Student: The target is a W2 domain-containing protein from Bacillariophycidae: MATVVDPSKAPVEMIEDIEAAEEAGDTEQILAYLRFASSEDRRNEEGEDEEYVWTEVSEEALDAFYRLVKASKELGASAALSHLADVFAALGAWKEEEAIVEVALGCIVAVASRAGKDEGDGSNSDDRAGALSVGLVLDTMKEFADEPTIQEQACLAIEGLALWRDDWKAALGEAEGIQDELAAARGERITNERNKAYPLRAAKALGIELDEA

The starting minibinder is: FKKLKEAPFRKLVRQASFRHDEGEDVTAQDVFEELMANPDDFFESDTDGPIDEAKTRRRIAAYFR

Computed backbone of the complex, before any changes:
């Protein structure tokens, strides 16, 4: 491991390191802090004071990662999958934390829209993509039905994942409640009229129909 | 003081960047830094009060356009 997190640092020092890593374009150092802060050991410490500890470090890492990816033109297919795996791990770790879910979904959207389109390029002998629980995106829609921004980003994430890989398209399109959640997002949850198109785009990417277009 | 107040601005800039394409000359970090040049401009009646989210979102949107 070339990238190391010093566990004895205070969380504020880790945030400063994340800021420095972003300035340097050091995506791997940022993701190392994300993995550390989202780890089971750190989450078990979180009990009483979440805003000072590992939720803040995780959010800062995801924000920094988002900004670097947003500034990128394209990602290699292998790098995109590796980054996505780290984002999904953090999303699963913090699935009840609104701010983290929001930015993690934004990261998924940014990665998916920039990922290399080389299906079966052979660069990864183990298909880690099949191990990702992409249905977690649908779970966030169910958990945060009252958060329009999360609904918007979840729909964009579903579209991006479905267009990226056929196995993810199948998994999301066959997920229990997918049609109902997209219909609810369009009908009542998303309040920005322009963004009511996002559930329709997701449905189109999945090859399913929504009743109330 | 300013460090404790940075989180709301980062969140608002992030949300705006979801809705607006970043141009080649304007990034979310650029917008954040512009807000942090005069952060007190964005509190309602008092620097100890809550951030004026509506004013802040409006200023952010102006930068992205």
């Amino acid at each position: 491991m070339a990238t190391v997190v010093d566990p004895s640092k205070a969380p504020v020092e880790m945030i400063e390191d994340i800021e420095a890593a972003e300035e340097a374009g050091d995506t791997e150092q940022i993701l190392a802090y994300l993995r550390f802060a989202s780890s089971e050991d750190r989450r078990n410490e979180e009990g009483e004071d979440e805003e000072y500890v590992w939720t803040e470090v995780s959010e800062e890492a995801l924000d920094a990662f988002y900004r670097l990816v947003k500034a990128s033109k394209e990602l290699g297919a292998s790098a995109a999958l590796s980054h996505l795996a780290d984002v999904f791990a953090a999303l699963g770790a913090w699935k009840e934390e609104e701010a983290i879910v929001e930015v993690a979904l934004g990261c998924i959207v940014a990665v998916a829209s920039r990922a290399g389109k080389d299906e079966g390029d052979g660069s990864n002998s183990d298909d880690r993509a099949g191990a990702l629980s992409v249905g977690l995106v649908l779970d966030t829609m169910k958990e945060f039905a009252d958060e329009p921004t999360i609904q918007e980003q979840a729909c964009l994430a579903i579209e991006g994942l479905a267009l990226w890989r056929d196995d993810w398209k199948a998994a999301l399109g066959e997920a229990e409640g997918i049609q109902d959640e997209l219909a609810a997002a369009r009908g009542e949850r998303i309040t920005n009229e322009r963004n009511k198109a996002y559930p329709l785009r997701a449905a189109k990417a999945l090859g399913i129909e929504l009743d109330e277009a | 003081f300013k460090k404790l107040k940075e989180a709301p601005f980062r969140k608002l800039v992030r949300q705006a960047s979801f809705r607006h394409d970043e141009g080649e000359d304007v990034t979310a970090q650029d917008v954040f830094e512009e807000l942090m040049a005069n952060p007190d401009d964005f509190f309602e009646s008092d620097t100890d009060g809550p951030i004026d989210e509506a004013k802040t979102r409006r200023r952010i949107a102006a930068y992205f356009r």

Tutor: All structures and binding outcomes here are computational predictions, and none comes from an assay.

Student: Suppose R14G/R19E were introduced into the binder's first helix. What would happen to its binding?

Tutor: The starting design has no reliable pose, so neither arginine has known partners. Binding would probably weaken. The variant cannot be placed reliably either, so contacts offer no explanation.

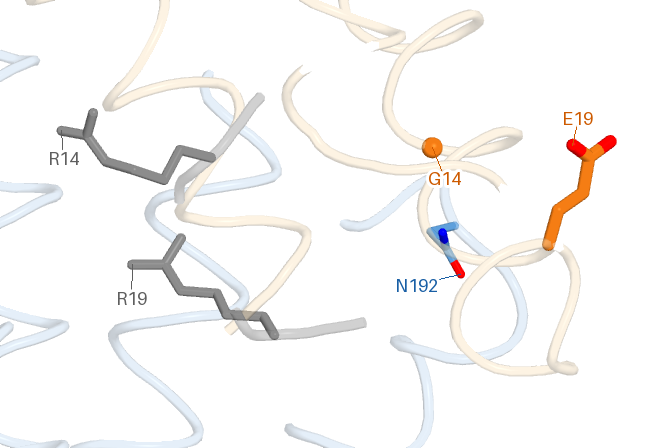
R14G/R19E near target Asn192, with old side chains in gray, new ones in orange and target residues in blue. These views use one predicted model apiece and draw its polar contacts as dashes; some don't hold up in repeat predictions, and the text doesn't count them.

Student: Does F18I/E22D, in the same helix, compromise binding relative to the starting design?

Tutor: Binder Phe18 and Glu22 also have no dependable contacts to go on. Yes, it is predicted to compromise it. Both side chains get smaller, but the pose remains uncertain and neither replacement can be singled out.

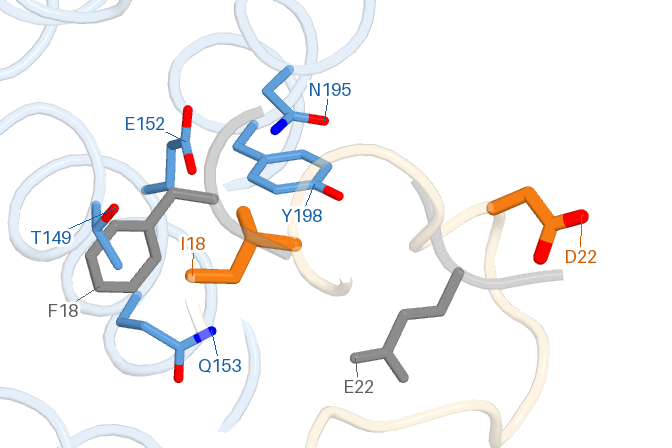
F18I/E22D with target Thr149, Glu152, Gln153, Asn195 and Tyr198.

Student: Does A54D/Y63W make this a better binder? Ala54 and Tyr63 sit in its third helix, with no established partners.

Tutor: Yes, the predictions say it does, and a credible pose now appears. Neither new residue keeps a consistent contact with the target, so the contacts don't explain the gain. Both replacements are carried forward in the best design so far.

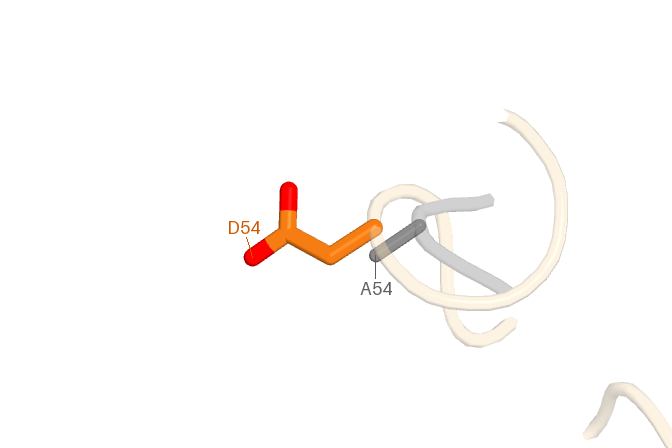
A54D, with no target residue close enough to be drawn.

Student: Suppose we add F18D. Binder Phe18 now rests against target Tyr66, Glu102, Gly106, Thr149 and Gln153. What would happen?

Tutor: Binding would probably weaken, and the pose becomes unreliable. Glycine has no side chain, so target Gly106 likely leaves a hollow that a flat ring can fill. Aspartate would fill it poorly and bring a negative charge near target Glu102.

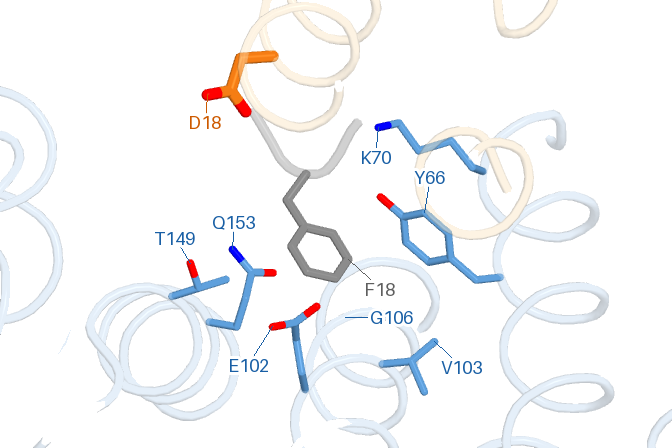
F18D with target Tyr66, Glu102, Gly106, Thr149 and Gln153.

Student: Does K11Y/S17E compromise binding? In the binder's first helix, Lys11 forms a salt bridge with target Glu98, and Ser17 has a backbone hydrogen bond with target Lys70.

Tutor: Yes, computed binding is weaker, and no clear pose survives. Tyrosine cannot replace lysine's charge, and glutamate is bulkier than serine, but this pair alone cannot tell us which matters.

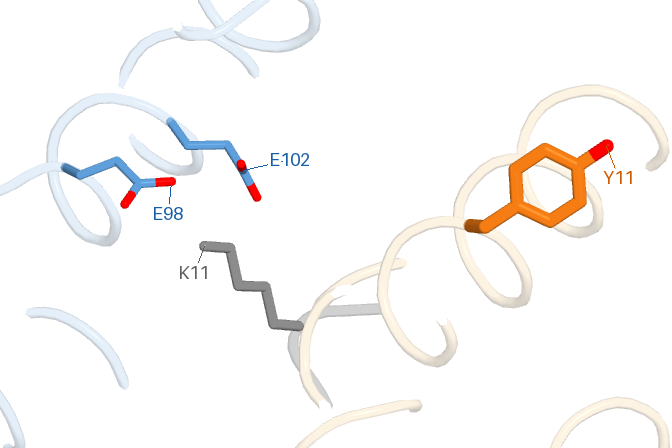
K11Y from the K11Y/S17E design, with target Glu98 and Glu102.

Student: Does K11Y alone make a better binder? It replaces the same partner of target Glu98.

Tutor: No, it is predicted to make a far worse one, again without a settled pose. This replacement is enough to do harm, probably because the acidic patch needs a positive partner. The pair's drop was smaller, but with both poses uncertain, I can't say how binder Glu17 might soften it.

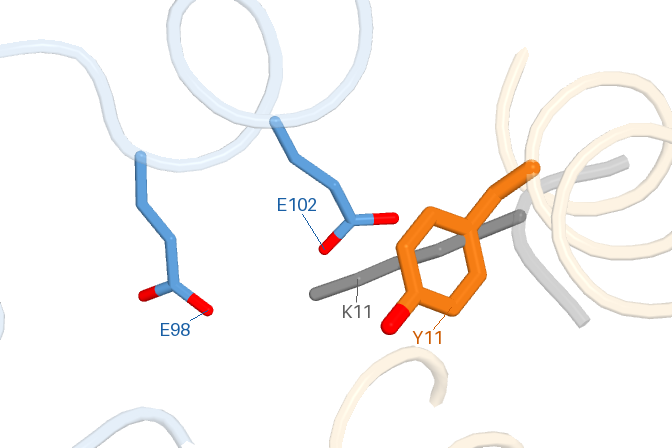
K11Y alone, with target Glu98 and Glu102.

Student: Suppose Q15P/F18W were introduced. Binder Gln15 lies against target Glu102 and hydrogen-bonds to it, and Phe18 occupies the patch around target Gly106.

Tutor: Binding would probably weaken sharply, leaving no trustworthy pose. Proline lacks both glutamine's side-chain amide and the backbone NH that a helix needs, while tryptophan may be too large for the hollow. Either could be responsible.

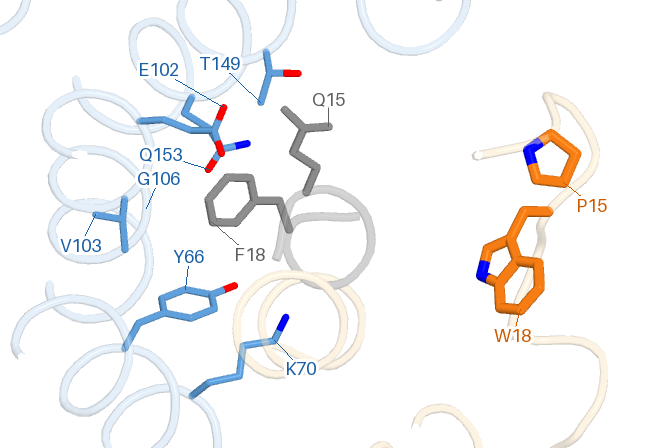
Q15P/F18W with target Tyr66, Glu102, Gly106, Thr149 and Gln153.

Student: Does R10N/R14E compromise binding? Binder Arg10 sits near the similarly charged target Arg67. Binder Arg14 forms salt bridges with target Glu59, Asp63 and Glu102, and presses against Asp63 and Val103.

Tutor: Yes, the predicted loss is large, and the pose is no longer dependable. Asparagine might ease the repulsion at position 10, but glutamate at 14 would face a cluster of acids. That reversal is the likelier cause, though it isn't tested alone.

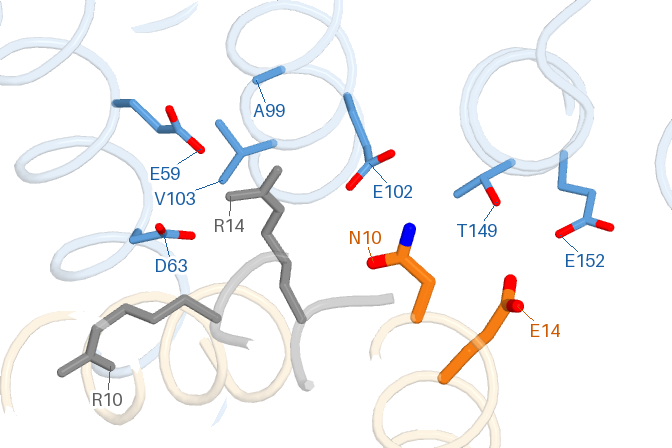
R10N/R14E with target Glu59, Asp63, Glu102 and Val103.

Student: Does T47G make a better binder? Thr47 is in a binder loop and has no lasting contact with the target.

Tutor: No, predicted binding is about the same. Glycine makes no lasting contact either. A salt bridge between binder Lys3 and target Glu19 disappears, apparently at little cost. The best design so far keeps Thr47.

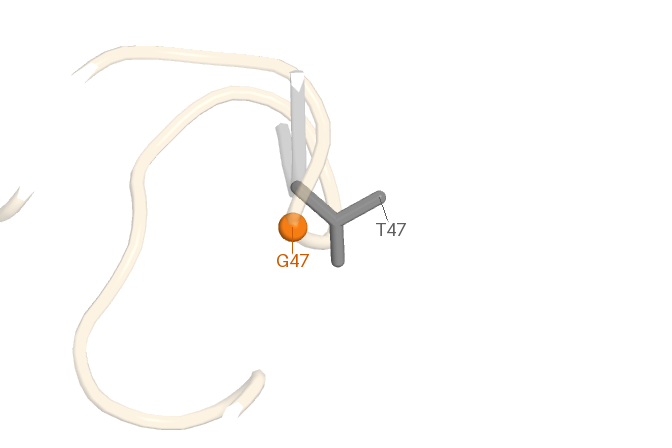
T47G, with no target residue near enough to be shown.

Student: Suppose R19H were introduced. Binder Arg19, in the first helix, forms a salt bridge with target Glu152.

Tutor: Binding would likely improve greatly. His19 hydrogen-bonds to that same glutamate, and the binder shifts. Its Arg10 moves away from target Arg67 and pairs with Glu59 and Glu60, while its Lys11 gains target Glu147. The binder's Lys3 salt bridge and Ser17 backbone bond are lost. The shorter side chain may let the helix settle where its other charges are better matched, so the benefit seems to spread along the helix. His19 is carried forward.

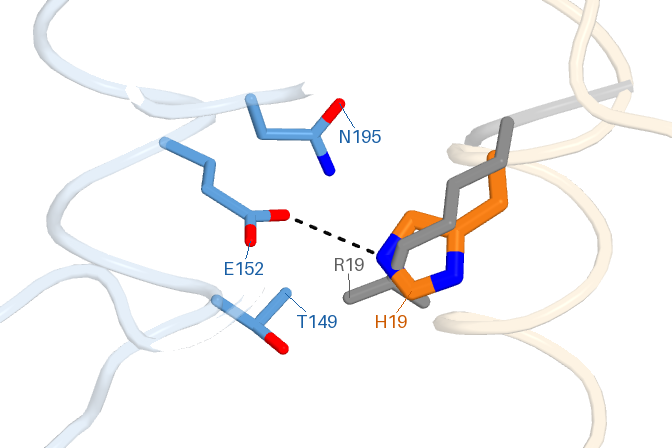
R19H with target Thr149, Glu152 and Asn195.

Student: Does E22Q/A62K compromise binding relative to the best design so far? Binder Glu22 lies against target Leu156 and Tyr198, with a backbone hydrogen bond to Arg194. Binder Ala62, in the third helix, only grazes target Arg67.

Tutor: No, it's a predicted improvement. Binder Gln22 keeps the Leu156 contact and the backbone bond but leaves Tyr198. Binder Lys62 forms a salt bridge with the target's own Glu22 and lies along Arg67, despite their like charges. Elsewhere, binder Asp21 settles against target Lys70, binder Glu24 gains a hydrogen bond to target Asn192, and binder Phe18 loses touch with target Thr149. The new salt bridge may help, as may removing a charge beside a leucine, but their effects aren't separated. Both replacements stay.

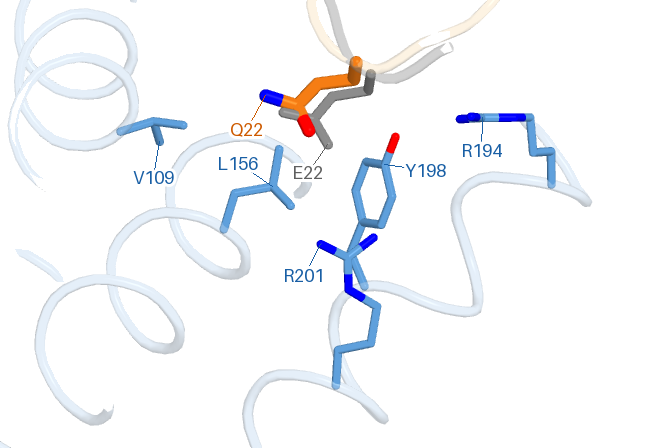
E22Q from the E22Q/A62K design, with target Leu156, Arg194 and Tyr198.

Student: Does S17A/E24Y make a better binder? Binder Ser17 hydrogen-bonds to target Lys70. Glu24, in a binder loop, hydrogen-bonds to target Asn192 and Asn195 and lies against Arg194, forming a salt bridge.

Tutor: No, the prediction is a much worse one, with no convincing pose. Alanine removes serine's hydroxyl, and tyrosine removes a carboxylate well suited to an arginine and nearby amides. Glu24 has more to lose, though both replacements may contribute.

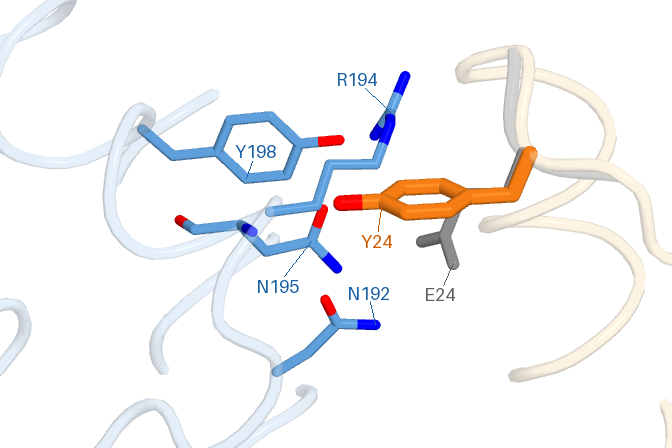
E24Y from the S17A/E24Y design, with target Asn192, Arg194, Asn195 and Tyr198.

Student: Suppose F64R were introduced. Binder Phe64, in the third helix, just brushes target Lys70.

Tutor: Binding would probably weaken a great deal. Arg64 finds no steady partner on the target. Binder Asp21 loses its hydrogen bond to target Tyr66 and its salt bridge with Lys70. Binder Ser17 trades its side-chain bond to Lys70 for backbone bonds with Tyr66 and Lys70, and binder Arg14 now leans on target Glu102. Perhaps phenylalanine supports the binder's own fold, or the added positive charge unsettles the region around target Lys70. A residue can evidently matter while hardly touching the target.

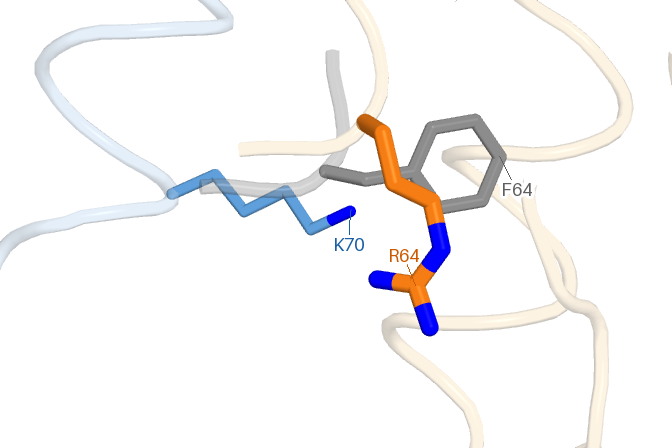
F64R with target Lys70.

Student: Does K11R/E44D compromise binding? Binder Lys11 pairs with target Glu98 and Glu147, while Glu44, in a binder loop, has no regular partner.

Tutor: No, it is predicted to roughly match the best design so far. Arg11 keeps the same salt bridges, and Asp44 also has no regular partner. Together with the tyrosine result, this suggests that position 11 needs a positive charge and accepts either carrier. Neither replacement is kept.

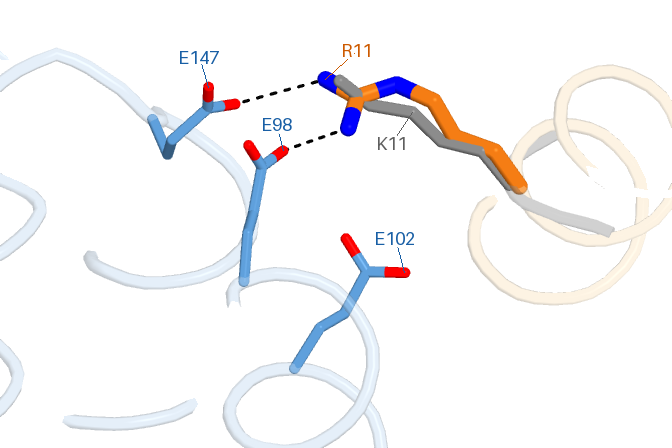
K11R from the K11R/E44D design, with target Glu98, Glu102 and Glu147.

Student: Does D21E make a better binder? Asp21, in the binder's first helix, hydrogen-bonds to target Tyr66 and rests against Lys70, forming a salt bridge.

Tutor: No, computed binding is essentially no different. The longer Glu21 still rests against target Lys70, but its salt bridge moves to target Arg114. The bond to Tyr66 goes, as does binder Ser17's bond to Lys70. The new pairing may offset those losses, and Asp21 stays.

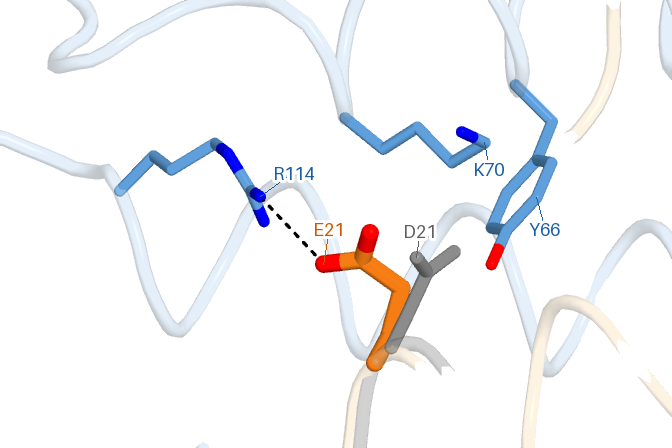
D21E with target Tyr66, Lys70 and Arg114.

Student: Which design comes out best overall?

Tutor: The one carrying R19H/E22Q/A54D/A62K/Y63W, which has a confidently modelled interface and is predicted to bind far better than the start: FKKLKEAPFRKLVRQASFHHDQGEDVTAQDVFEELMANPDDFFESDTDGPIDEDKTRRRIAKWFR

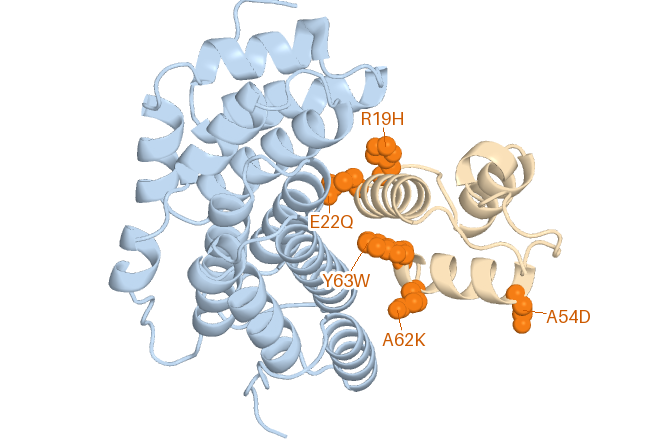
The whole final complex, with the target in pale blue, the binder in pale orange and side chains that differ from the start as orange spheres.

Student: So what does this target want from a binder?

Tutor: The predictions favor a first helix that presents positive side chains to the target's acids. Binder Arg10 meets Glu56, Glu59, Glu60 and Asp63, and binder Arg14 meets Glu59, Asp63 and Glu102. Lysine or arginine at position 11 serves target Glu98 and Glu147.

Further along the binder, they favor Gln15 hydrogen-bonding to target Glu102 and Thr149, phenylalanine at 18 over target Gly106, and histidine rather than arginine at 19, facing target Glu152. The preferred charge then turns negative, with either acid at 21 near target Lys70 and glutamate at 24 beside target Arg194. Binder Ser17 also bonds to Lys70, and Gln22 covers target Leu156.

In the binder's third helix, Lys62 reaches target Glu22, and Trp63 ends up against target Asp63, Tyr66 and Arg67, although each arrived with another replacement.

The predictions argue against tyrosine at binder position 11, aspartate at 18 and arginine at 64. With less certainty, because these came in pairs, they also disfavor losing Arg14 or Glu24, putting proline at 15, or making the side chain at 18 either isoleucine or tryptophan.